# Nanobody binding to a Blautia S33 domain protein

The target was a serine aminopeptidase S33 domain-containing protein from Blautia, of which the sequence used may be a single domain. Its site consisted of several loops, a methionine-rich helical surface and a strand edge. All structures and binding effects here came from computation, and none was checked by experiment.

Target sequence: MNIAKIHVWKVPVLLYGDLADRVLIYIHGQGGRKEEAESFAEIATNYGWQVISVDLPEHGERKDKARFVPWEIIPELQKIMKSAKENWKVIGIYACSIGAYFSIQAFQNTKPDICLLVSPVLDMEDMISNMMLQAQVTEEQLKERQEIKTETGVVLSCKYLCWVREHPVKSICKETNILYGTQDEMIPYKIVKKFSEENNCRLNFVENGQPWLHTDREAVAMRKWEQTVLEESRSIIPNK

Starting nanobody: EVQLVESGGGLVQAGGSLRLSCVASGISLKYDPMAWYRQPPGNERDWVATIHWPGIKYADSVKGRFTVSRDNAKNTLYLQMNSLEPEDTATYYCWDHHRDIWGQGTLVTVSS

Numbering runs sequentially along each chain, not by an antibody scheme. At each step, a script mutated the best design so far, called the incumbent.

## CDR1 and the CDR2 loop

In step 1, G55Y+I56G+H97S seemed to diminish predicted affinity greatly. In the incumbent, binder G55 had grazed target M186 and W212, binder I56 had rested on target T152, and binder H97 on target H214. The variant could not be placed reliably, so its contacts were unknown and no single mutation could be blamed.

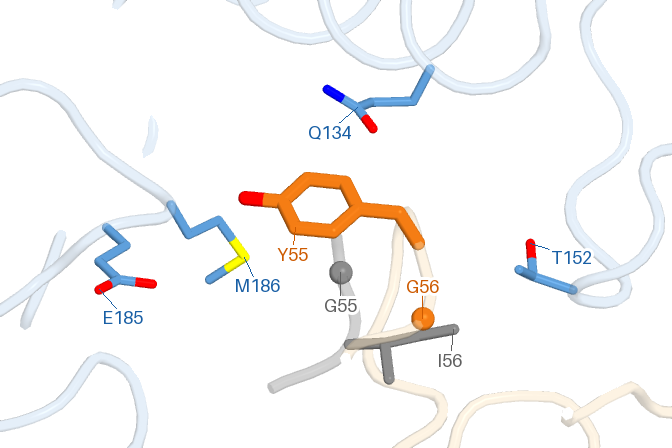
G55Y and I56G near target Q134, T152, E185 and M186, with old side chains gray, new ones orange and target residues blue. Dashes in these pictures mark polar contacts in a single prediction; the text counts only contacts that most of the models share.

After Y31H in step 2, the binder was predicted to hold the target more tightly, and this design became the incumbent. The CDR1 tyrosine had lain against target Q30, E58, H59 and F68 and hydrogen-bonded to E58. Histidine kept all of this and added a hydrogen bond to target Q30 and a backbone pairing with target G31. In CDR3, binder H98 also gained a bond to the target G31 backbone. The smaller ring, with its polar nitrogens, probably suited this largely polar patch better.

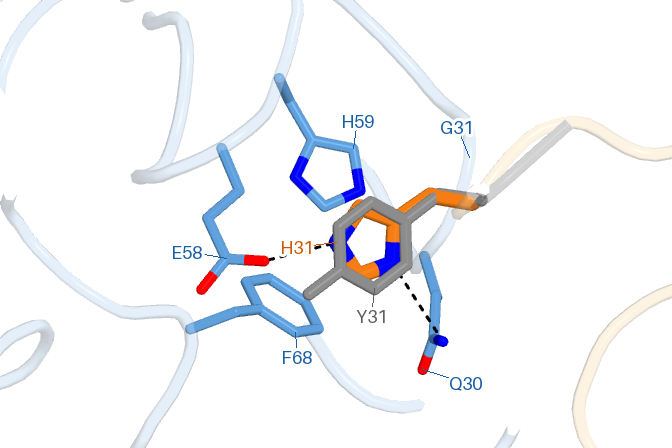
Y31H among target Q30, G31, E58, H59 and F68.

The predicted affinity conferred by D32S+H52Y+W53R in step 3 trailed the incumbent's by far. Binder D32 had only brushed target G31, but binder H52 had stacked against and hydrogen-bonded to target W212. Binder W53 had bonded to target Q30 and nestled among target I98, V121, M124, M127 and M131. No dependable pose emerged. Putting a charged arginine into that greasy pocket was a plausible cause, though it was not tested separately.

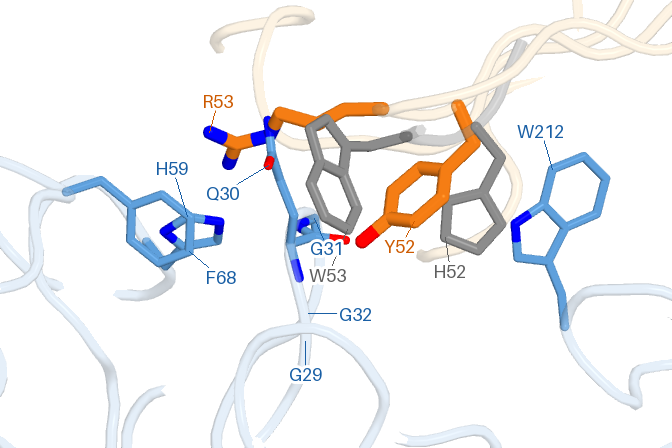
W53R and H52Y, laid onto the earlier design's pose, with target Q30, G31, H59, F68 and W212.

For G55W in step 4, the computed effect on binding was strongly unfavorable. The glycine had sat at the fringe of target M186 and W212, and with tryptophan there the binding mode became uncertain. The loop, with the sequence it then had, may have been unable to accommodate the large ring.

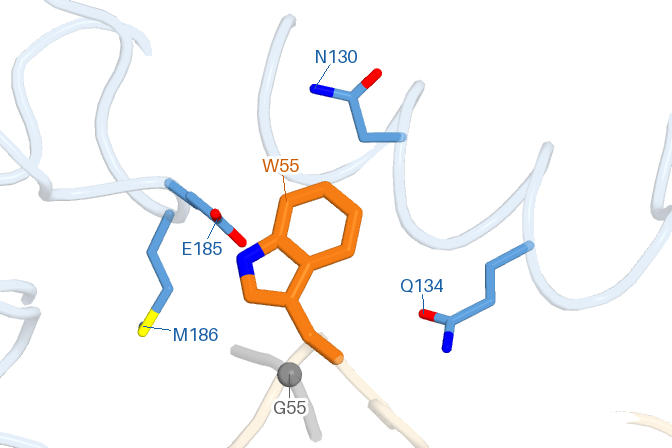
G55W beside target N130, Q134, E185 and M186.

## CDR3 and the flanks of CDR2

In step 5, H98N seemed to leave predicted affinity intact, and the incumbent stayed. The binder's histidine had both touched target G31 and hydrogen-bonded to its backbone. Asparagine kept only the bond, which suggested that a hydrogen-bond donor mattered more here than a ring.

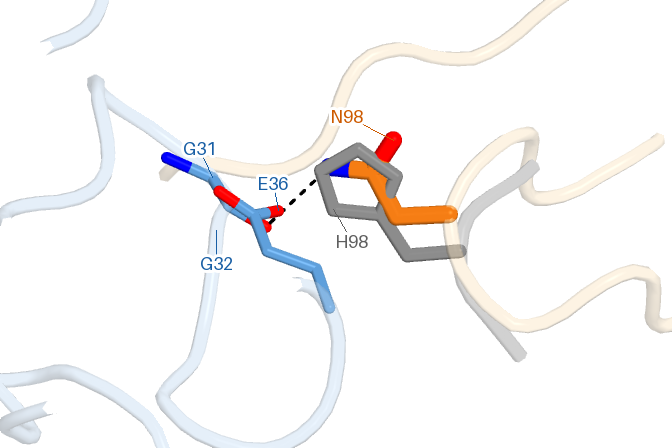
H98N near target G31, G32 and E36.

After K57Y in step 6, the modeled binder held on more loosely than the incumbent. The CDR2 lysine had hydrogen-bonded to target Q210, whereas tyrosine leaned on target M186 and W212 instead. The new nonpolar contact apparently did not repay the lost polar one.

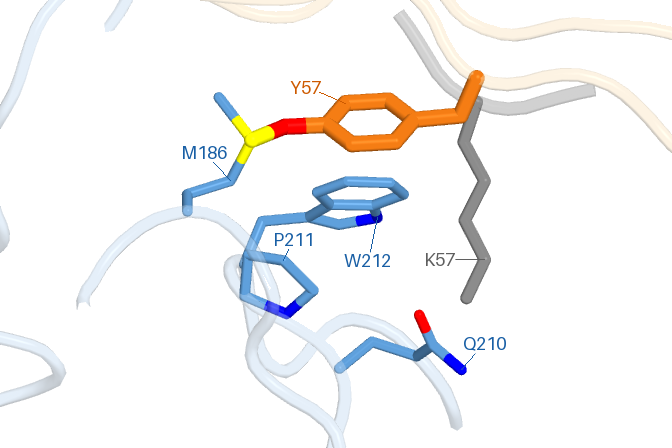
K57Y with target M186, Q210, P211 and W212.

The affinity expected from D32E+I51L+P54H in step 7 roughly equaled the incumbent's, and the set was not kept. Binder E32 remained marginal to target G31, and binder L51 met target T152 as isoleucine had. Binder H54 retained proline's contacts with target M127 and M186 and also reached M131. Elsewhere, gains such as binder P33 meeting target W212 came with losses such as binder W53 leaving target V121, and these may have canceled out.

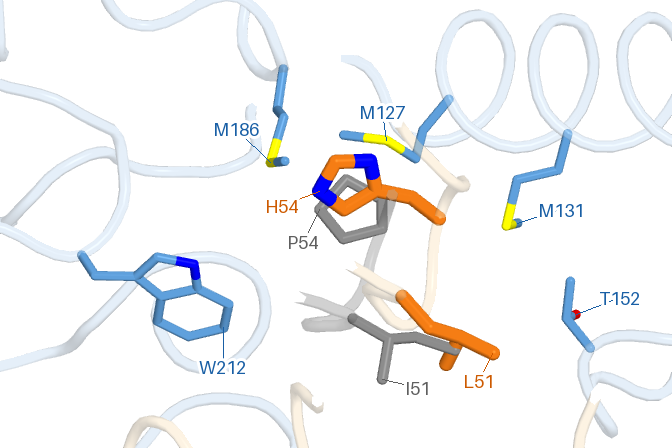
P54H and I51L with target M127, M131, T152, M186 and W212.

## Around the target's H59, W212 and helices

For H31S in step 8, the predicted effect was highly unfavorable. Serine gave up histidine's hydrogen bonds to target Q30 and E58 and only skimmed target Q30, G31 and H59. The framework bond from binder N72 to the target G153 backbone also disappeared. Since tyrosine and histidine had both filled this patch, serine was probably too short, despite being polar.

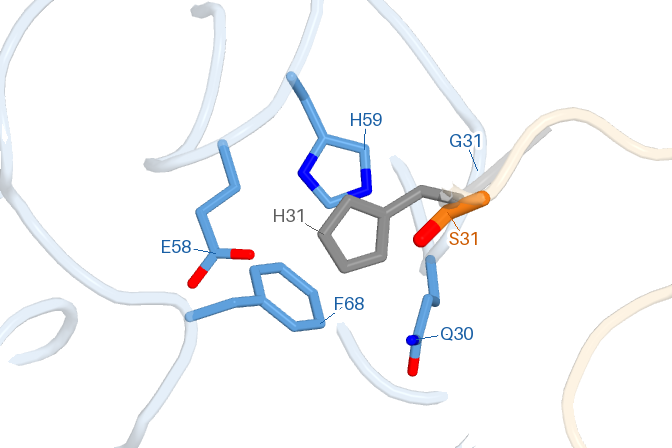
H31S among target Q30, G31, E58, H59 and F68.

In step 9, T50Q+I51L+I56F appeared to lower modeled affinity sharply. Binder Q50 still lay against target W212, and binder L51 against target T152. Binder F56 kept isoleucine's contact with T152 and extended to target E151. These similar contacts did not explain the drop. I51L had been part of a neutral set earlier, which cast more suspicion on the other two mutations without singling out either.

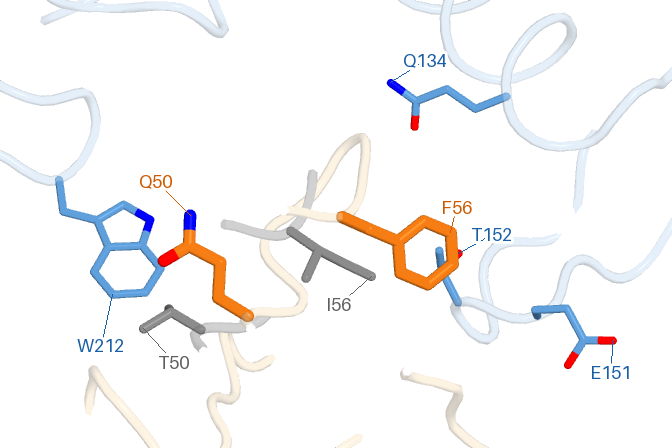
I56F and T50Q near target Q134, E151, T152 and W212.

After H52G in step 10, the binder was expected to grip the target less firmly than the incumbent did. Histidine had provided a hydrogen bond and ring contact to target W212, while glycine made no lasting contact. Binder P33 picked up W212 and binder R70 bonded to the target T152 backbone, but these gains seemingly fell short of replacing the ring.

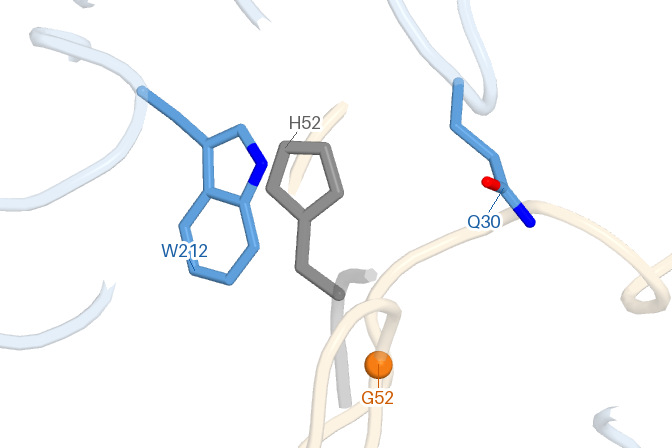
H52G beside target Q30 and W212.

The computed affinity conferred by W53V+P54V+K57W in step 11 fell far below the incumbent's. The set replaced the binder's W53 in the hydrophobic pocket, its P54 against target M127 and M186, and its K57 at target Q210. The resulting pose was too uncertain to interpret. Valine was probably too small for the pocket, and losing the lysine had already been costly in step 6, but their shares could not be separated.

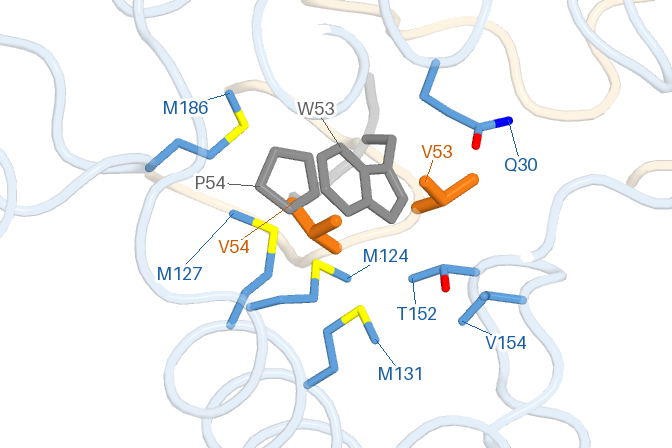
W53V and P54V with target Q30, M124, M127, M131, T152, V154 and M186.

## Near the target's E185 and R33

For G55K in step 12, the modeled effect on binding was very unfavorable. Where glycine had made only glancing contact, lysine lay along target E185 and M186 and hydrogen-bonded to the E185 backbone. Meanwhile, binder W53 lost touch with target V121. A side chain here may have disturbed how this version of the loop seated, outweighing the new contacts.

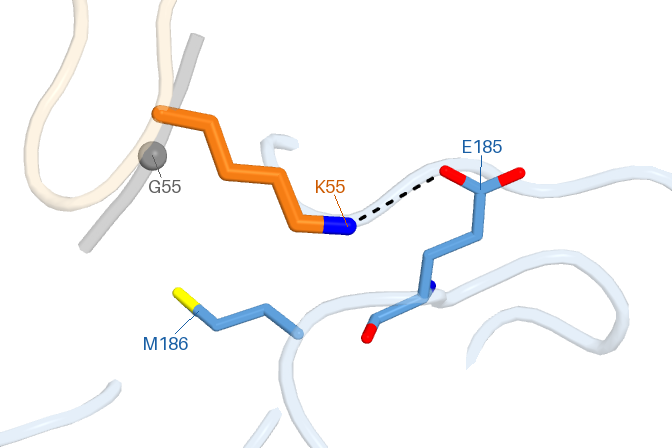
G55K next to target E185 and M186.

In step 13, R99S seemed to enhance predicted affinity, and it was carried into a new incumbent. The CDR3 arginine had stood close to target R33, positive charge against positive charge. Serine made no persistent contact, so relief of that repulsion was the likely benefit. Other contacts shifted too: binder H52 gained a bond to the target Q30 backbone, while binder H31 lost its backbone pairing with target G31.

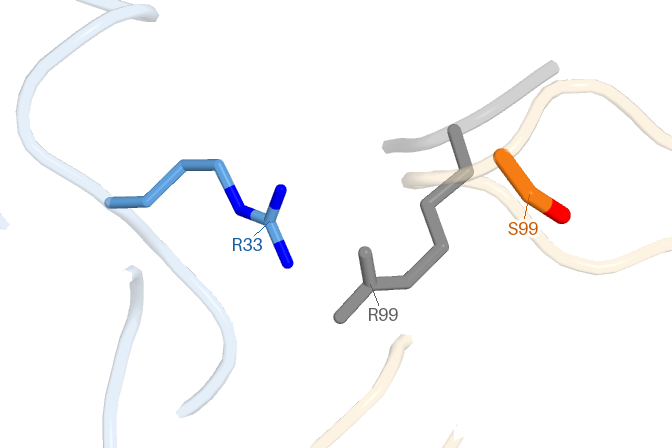
R99S and target R33.

After I51L+P54H+G55W in step 14, the binder was predicted to hold on more tightly than the incumbent, and the set was kept. Binder L51 firmed up what had become a faint contact with target T152, and binder H54 again added target M131. Binder W55 hydrogen-bonded to target E185 and lay on M186 and P211, while binder W53 also reached M186.

G55W alone had fared very poorly, and the other two mutations had belonged to a neutral set. Replacing the rigid proline next door may have let the loop seat the tryptophan. However, I51L and the inherited R99S were also present, so no one mutation could take the credit.

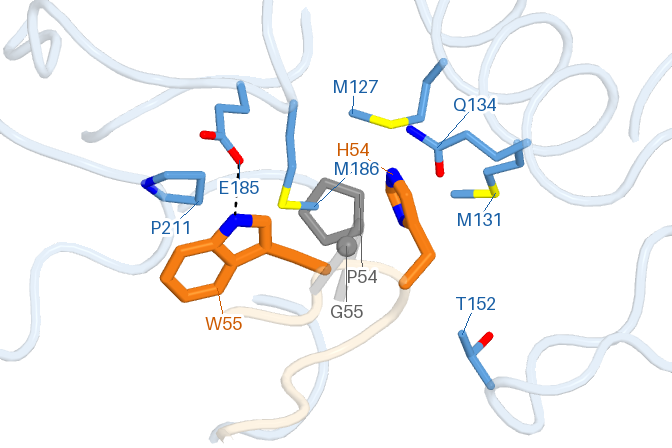
P54H and G55W with target M127, M131, Q134, T152, E185, M186 and P211.

## The resulting complex

The overall best design carried Y31H+I51L+P54H+G55W+R99S. It had a confidently modeled interface and was predicted to bind far better than the starting nanobody.

Final nanobody: EVQLVESGGGLVQAGGSLRLSCVASGISLKHDPMAWYRQPPGNERDWVATLHWHWIKYADSVKGRFTVSRDNAKNTLYLQMNSLEPEDTATYYCWDHHSDIWGQGTLVTVSS

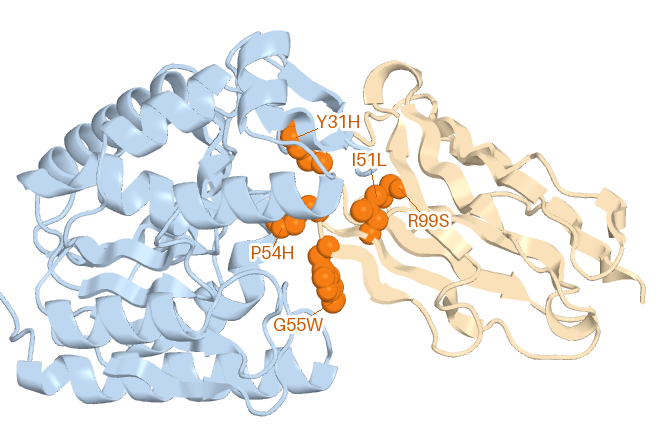
The whole final complex, with the target pale blue, the binder pale orange and side chains that differ from the start as orange spheres.

## What the target wants from a binder

The predictions favored an interface built around CDR2. Binder W53 filled the pocket at target I98, V121, M127 and M131, and both sets that replaced it did badly, although it was never mutated alone. Target W212 favored histidine over glycine at binder position 52, and target Q210 favored a hydrogen-bonding lysine over tyrosine at binder position 57.

In CDR1, the predictions favored a polar ring at position 31, with histidine best among those tried, beside the salt bridge from binder K30 to target E58. In CDR3, either histidine or asparagine served at position 98, and a small neutral residue was preferred at 99. Framework residues S69, R70 and N72 lined the target's E151–G153 stretch but went untested.

The models argued against positive charge near target R33, against stripping the ring from binder position 31 or 52, and against enlarging binder position 55 by itself. Tryptophan there was favored only in the company of L51, H54 and S99.